Q: The target is a bacterial GIY-YIG nuclease family protein: MPQHEYFVYIMASSTGTLYVGVTSNLEKRVVEHQQGLIEGFTKKYGCNKLIYFEQTSDVRSALEREKQIKNWRREKKQNLLKTLNPQWKDLSLEW

The starting binder is a nanobody, numbered sequentially along its chain: QVQLQESGGGLVQAGGSLRLSCAASGNISSIYYIGWYRQAPGKEREFVAAIFRRGGTNYADSVKGRFTISRDNAKNTVYLQMNSLKPEDTAVYYCASGSYNYWGQGTQVTVSS

The two are predicted to dock like this:
Amino acid sequence: MPQHEYFVYIMASSTGTLYVGVTSNLEKRVVEHQQGLIEGFTKKYGCNKLIYFEQTSDVRSALEREKQIKNWRREKKQNLLKTLNPQWKDLSLEW
Amino acid sequence: QVQLQESGGGLVQAGGSLRLSCAASGNISSIYYIGWYRQAPGKEREFVAAIFRRGGTNYADSVKGRFTISRDNAKNTVYLQMNSLKPEDTAVYYCASGSYNYWGQGTQVTVSS
Repeated sequence: MPQHEYFVYIMASSTGTLYVGVTSNLEKRVVEHQQGLIEGFTKKYGCNKLIYFEQTSDVRSALEREKQIKNWRREKKQNLLKTLNPQWKDLSLEW
Repeated sequence: QVQLQESGGGLVQAGGSLRLSCAASGNISSIYYIGWYRQAPGKEREFVAAIFRRGGTNYADSVKGRFTISRDNAKNTVYLQMNSLKPEDTAVYYCASGSYNYWGQGTQVTVSS
């Protein structure tokens, strides 16, 4: 049986605009963002670069975490991504 | 969730080397990344290095060129090779797979001058 997987992730534009999301299928969701298939913020601001993600098997924890990170000021979101990706690499090229 | 266990710490002279191990209780090839972190007394935990499922790596600037993270899927283990060690590398080192706020006991690395 496949395990339940949930991801909280951060996308960025080339100018550094940040978007926080949650998904059960990170690879599919990131490609959808990159292809402009998701209406809204990421399409409008070109947030095509995956700069951070976290994984859990607990959907409640994922939803709470996404809400928590969304409410952070930009500086705190930037400090979070430094815990994995201080050079702002596109992590979708690394997985 | 995969459980991770750190080992390989010890006392070493400045300029020396150590290799830390992060052994997984589950299938490590299904994990998107494993990272090493460290915490010195009185300081916040800081990022050291990460290895991603496809083999990509990220390093903190303070260790780039001296530390190498690697993965052996057959042994279900991630390694941190630490060369040219400095006293400021002294810390408890932890590995983590991106799960929220879970930290094991870690492994102590002490670098003497």

A: Every structure here, and every gain, loss or tie in binding, is a computed estimate rather than a measurement.

Q: The binder's F52, in CDR2, rests against target L84, L91 and E94. Is the F52I mutant weaker or stronger?

A: Much weaker, by prediction. No reliable bound arrangement emerges. Isoleucine is still hydrophobic, but probably cannot span this leucine-rich patch as a flat ring does.

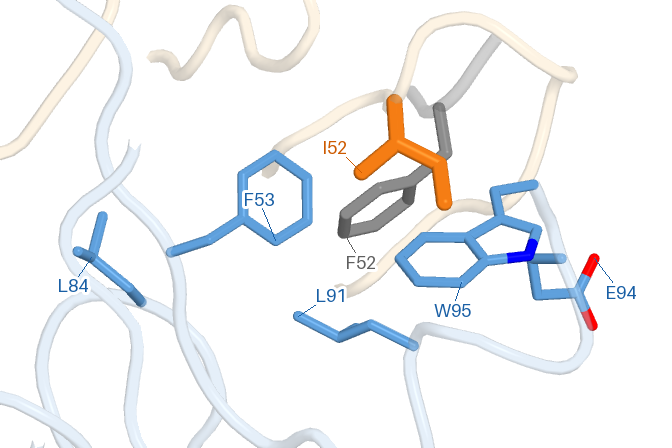
F52I beside target L84, L91 and E94, with the old side chain gray, the new one orange and target residues blue. Dashes in these pictures mark polar contacts in a single prediction; the text follows the consensus of the predictions, so the two can differ.

Q: N58, also in CDR2, hydrogen-bonds to target N85, K89 and the L84 backbone. Would N58E hurt how the binder sticks?

A: Yes, it's predicted to hurt badly, leaving the complex uncertain. Glutamate might seem a good partner for the lysine, but it is longer and cannot donate hydrogen bonds, so it likely breaks the amide's network.

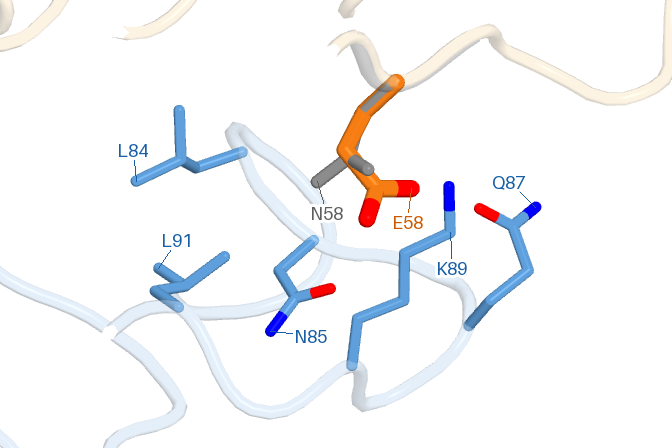
N58E laid onto the earlier pose, near target L84, N85 and K89.

Q: The binder's R53, in CDR2, forms a salt bridge with target E27. Does R53Y favor or disfavor binding?

A: It disfavors binding in the model. The tyrosine hydrogen-bonds to E27 and touches target W95, but these apparently don't make up for the lost charge pairing.

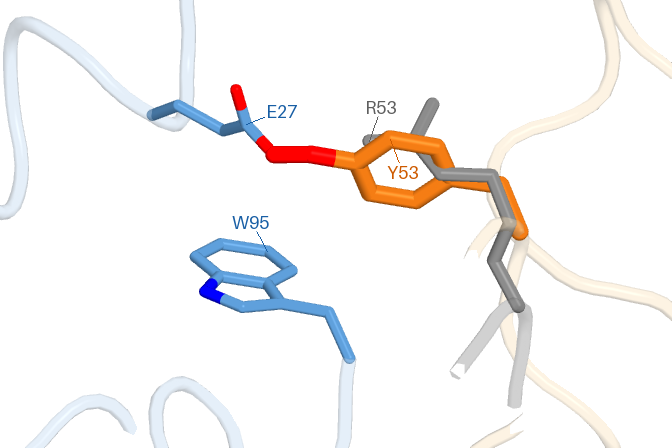
R53Y with target E27 and W95.

Q: Y100, in CDR3, lies against target E54 and R65. Can the Y100K mutant out-bind the current lead?

A: No, it's a predicted tie, so the starting design stays. Lysine hydrogen-bonds to target T83 and its backbone instead, seemingly an even trade for the ring's contacts.

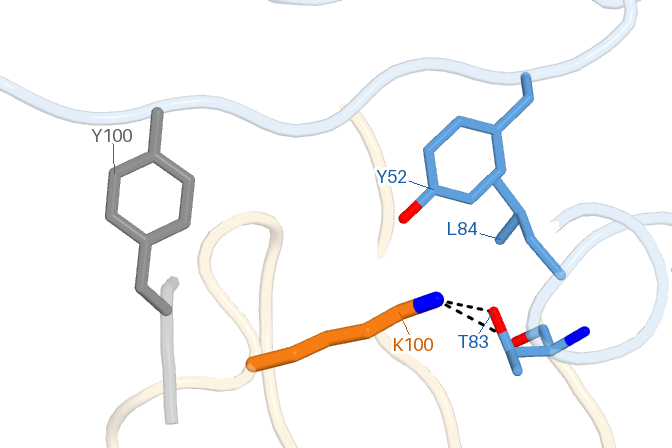
Y100K near target Y52, T83 and L84, with the old binder laid onto the new pose.

Q: Next door, S99 only grazes target Q55. Weaker or stronger with S99F?

A: Stronger, the prediction says, and this becomes the current lead. The ring settles against target Q55 and T56, probably covering surface that serine is too small to reach.

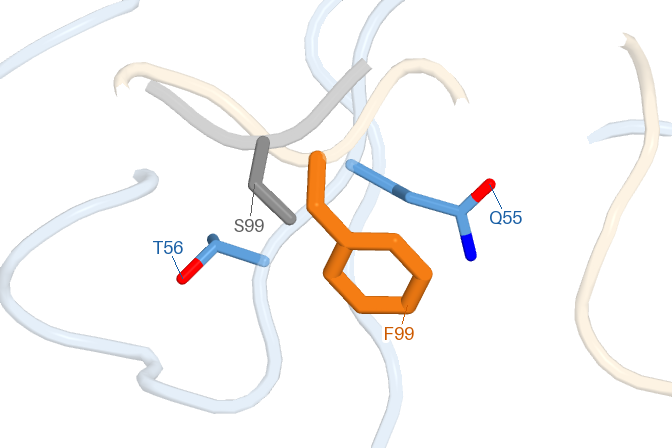
S99F with target Q55 and T56.

Q: Y33, in CDR1, contacts target F53 and L84 and hydrogen-bonds to the F53 backbone. Would Y33L hurt?

A: Yes, a large loss is expected. Leucine still touches both residues but cannot make the hydrogen bond. The binder shifts, and its Y37 and R54 lose their bonds to the backbone of target T83 and E94, respectively. The tyrosine seems to help set the whole binder's position.

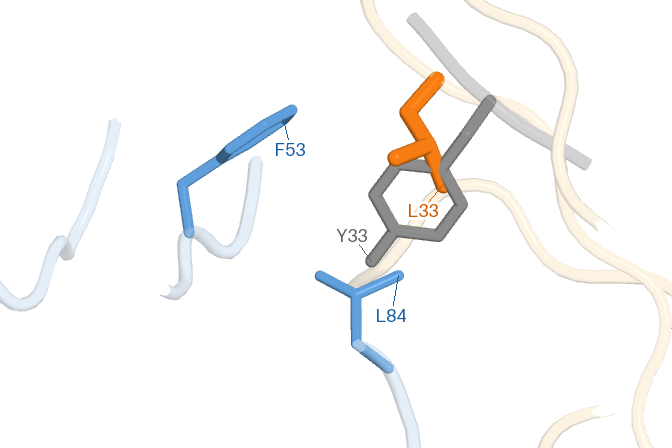
Y33L with target F53 and L84.

Q: G98, in CDR3, makes a backbone-to-backbone hydrogen bond with target Q55. What does G98E do to binding?

A: It favors binding, as modelled, and joins S99F in the current lead. The backbone bond survives, and the new side chain lies along target F53 and Q55. Binder Y100 also gains a hydrogen bond to target R65, though F99 leaves T56. With no salt bridge appearing, added contact is a likelier explanation than charge.

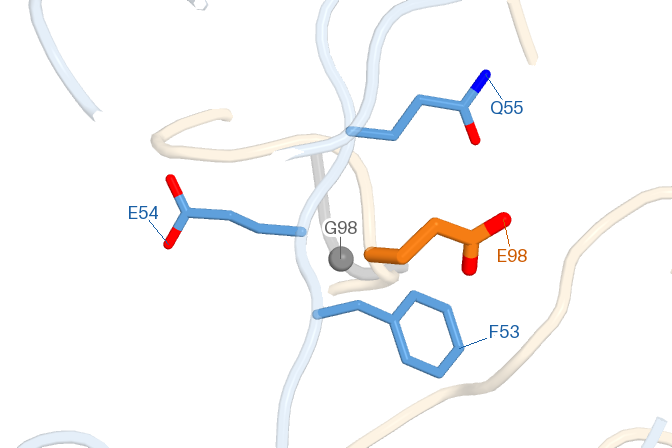
G98E with target F53, E54 and Q55.

Q: Back to the binder's Y33, set against target F53 and L84. Can Y33R beat the current lead?

A: No, it's predicted to fall far short. Arginine touches F53 but loses L84 and the bond to the F53 backbone. The binder moves, pulling its framework residues Y37 and F47 away from target T83. A flexible, charged chain seems no better than leucine at replacing a ring with a well-placed hydroxyl.

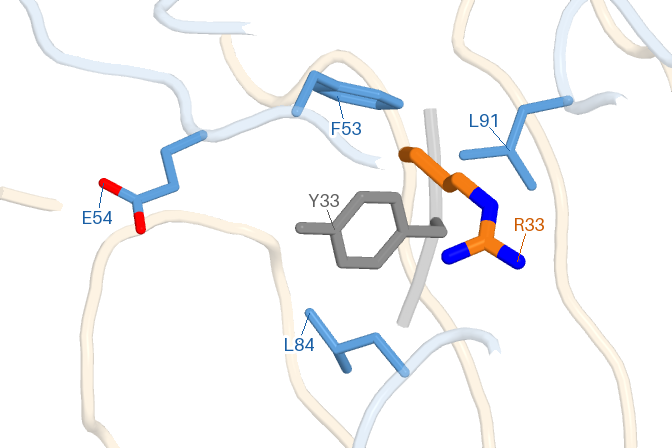
Y33R with target F53, E54, L84 and L91.

Q: Y32, in CDR1, nestles among target F7, E27, F53 and W95, and hydrogen-bonds to E27. Is Y32D weaker or stronger?

A: Far weaker in the prediction, which finds no convincing way to dock it. Aspartate likely leaves the aromatic pocket unfilled and replaces E27's hydrogen-bond partner with a repelling charge.

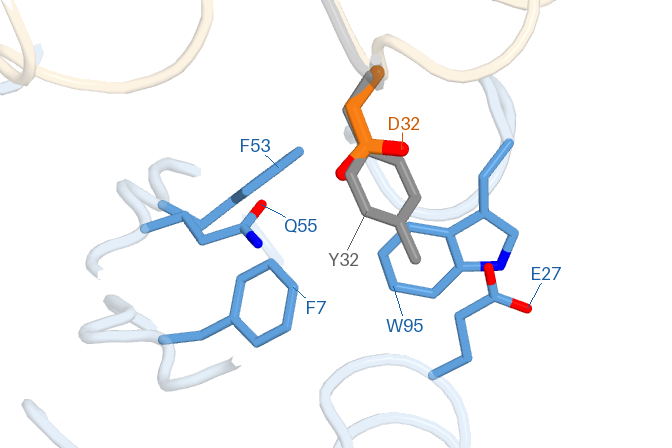
Y32D laid onto the earlier pose, among target F7, E27, F53 and W95.

Q: The binder's T57, in CDR2, bonds to target K89 through its backbone. Would T57P do harm?

A: Yes, severe harm is predicted. Proline hardly reaches K89, and neighboring bonds go too, including binder G56 to target E94 and binder N58 to target N85. Proline lacks a backbone NH and restricts the chain's shape, which probably disrupts this stretch.

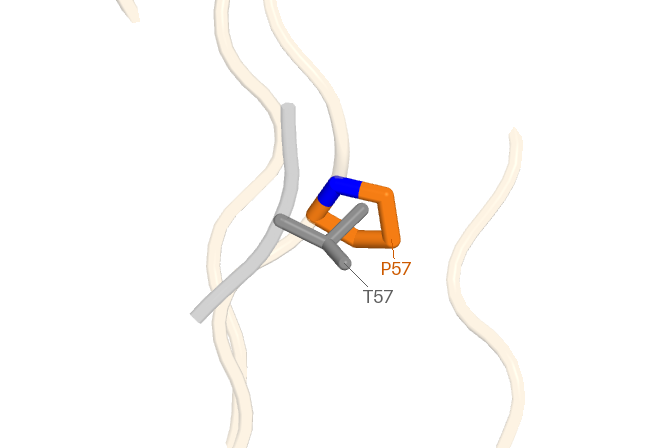
T57P, with no target residue close enough to draw.

Q: The binder's G56, just before it, makes a backbone hydrogen bond to target E94. Is G56R favorable or unfavorable?

A: Strongly unfavorable, as computed, with no trustworthy complex. Although arginine could in principle pair with E94, the loop may need glycine's small size or its unusual backbone angles.

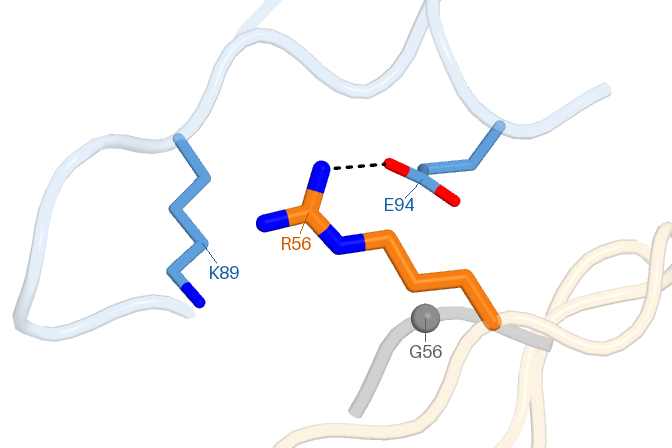
G56R near target K89 and E94.

Q: Consider the binder's Y32 again, between target E27 and the aromatics F7, F53 and W95. Can Y32R outdo the current lead?

A: No, it's expected to trail by a wide margin, and its placement is uncertain. A charge that complements E27 apparently cannot replace tyrosine's fit in this pocket.

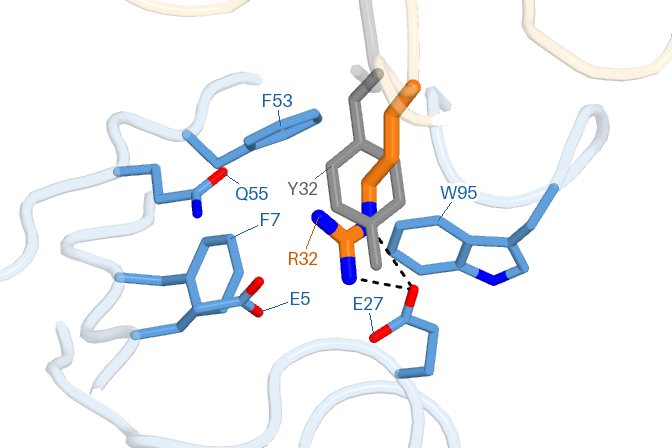
Y32R among target F7, E27, F53 and W95.

Q: Y32F removes only the hydroxyl from that same residue, which bonds to target E27. Weaker or stronger?

A: Much weaker, the model says. The ring keeps its neighbors and adds target L26, but the E27 bond is gone. The binder shifts, and its Y33 and Y37 lose their bonds to the target backbone. The ring alone seems insufficient, with the hydroxyl probably fixing how it sits.

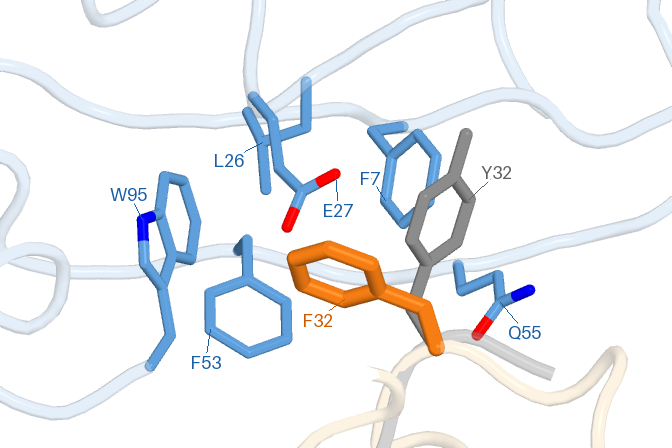
Y32F among target F7, L26, E27, F53 and W95, with the old binder laid onto the new pose.

Q: Would T57S hurt, at the binder position whose backbone bonds to target K89?

A: No, the prediction shows no real effect, and the current lead keeps threonine. Serine preserves the bond. Taken with the proline result, this suggests the backbone matters here and threonine's methyl group does not.

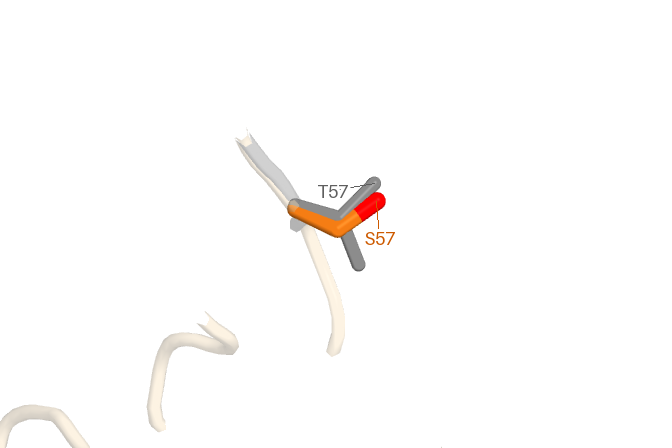
T57S, with no target residue close enough to draw.

Q: In the current lead, binder Y100 contacts target E54, hydrogen-bonds to R65 and shares a backbone bond with Q55. Does Y100R favor or disfavor binding?

A: It favors binding, by prediction, and is carried forward. Arginine hydrogen-bonds to target Y52 and T83 instead. Binder F47 gains target K82 and F99 regains T56, while E98 leaves F53. Lysine also reached T83 yet only tied, so arginine's broader tip, which reaches Y52 too, may be the difference. Lysine was tried before the other CDR3 changes, however, so the comparison is imperfect.

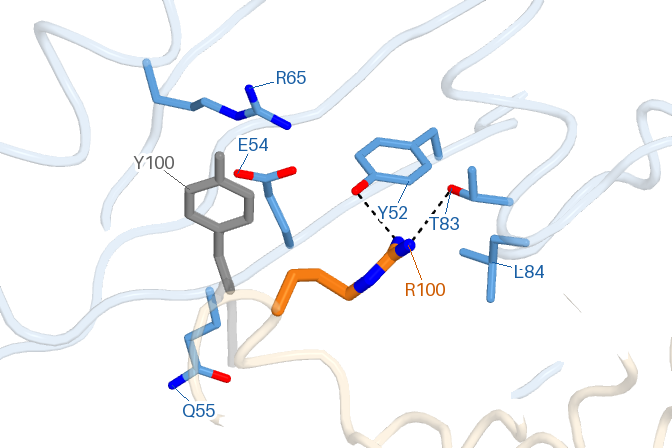
Y100R with target Y52, E54, R65 and T83.

Q: The binder's A50, in CDR2, just brushes target L84. Can A50P out-bind the current lead?

A: No, it falls well short in the model. Proline touches target T83 and L84, but binder Y37 loses its bond to the T83 backbone, F47 loses target K82 and P86, and R100 comes close to the like-charged target R65. Proline probably distorts the binder's strand, costing more than its own contacts add.

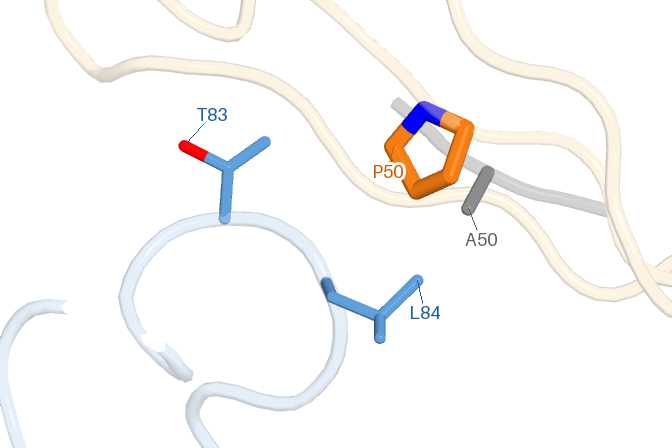
A50P with target T83 and L84.

Q: The binder's R100 hydrogen-bonds to target Y52 and T83. Is R100L weaker or stronger?

A: Predicted weaker. Leucine leans on target E54 but makes neither bond, and binder F47 loses target K82. This position seems to prefer a long side chain with a polar tip.

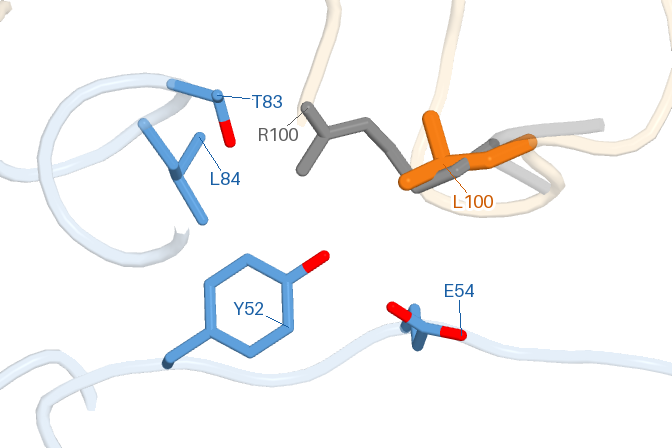
R100L with target Y52, E54, T83 and L84.

Q: Which design comes out best overall?

A: The one carrying G98E, S99F and Y100R, all in CDR3. It is predicted to bind far better than the start, with a confidently modelled interface.

Its sequence is: QVQLQESGGGLVQAGGSLRLSCAASGNISSIYYIGWYRQAPGKEREFVAAIFRRGGTNYADSVKGRFTISRDNAKNTVYLQMNSLKPEDTAVYYCASEFRNYWGQGTQVTVSS

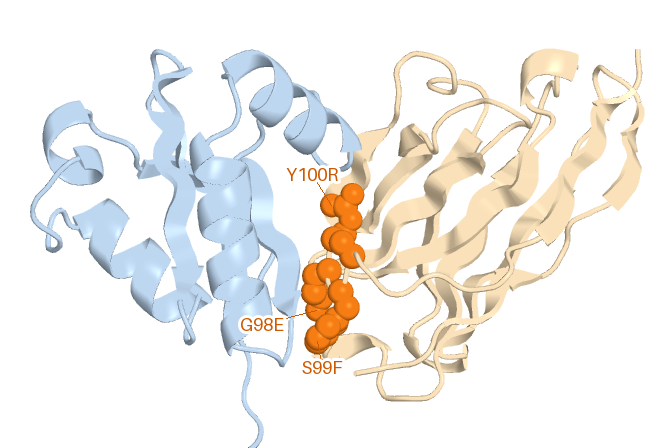
The whole final complex, with the target pale blue, the binder pale orange and the changed side chains as orange spheres.

Q: So what does this target want from a binder?

A: The predictions favor tyrosines at binder positions 32 and 33, each supplying a ring and a hydroxyl. Y32 sits among target F7, F53 and W95 and bonds to E27, while Y33 spans target F53 and L84 and bonds to the F53 backbone.

In CDR2, they favor an aromatic F52 against target L84 and L91, a positive R53 opposite target E27, and the N58 amide beside target N85 and K89. Binder position 56 does better as glycine, and 57 takes threonine or serine. Binder Y37, F47 and R54 also contact the target, though no mutant tests them.

The predicted gains come from CDR3: glutamate at 98 and phenylalanine at 99 along target Q55, and arginine at 100 reaching target Y52 and T83.

The models argue against proline at 50 or 57, leucine at 100, and the loss of either CDR1 hydroxyl. They also discourage adding a charge just because an opposite one lies nearby, as N58E, G56R and Y32R show. At those positions, shape and hydrogen-bond geometry appear to matter more.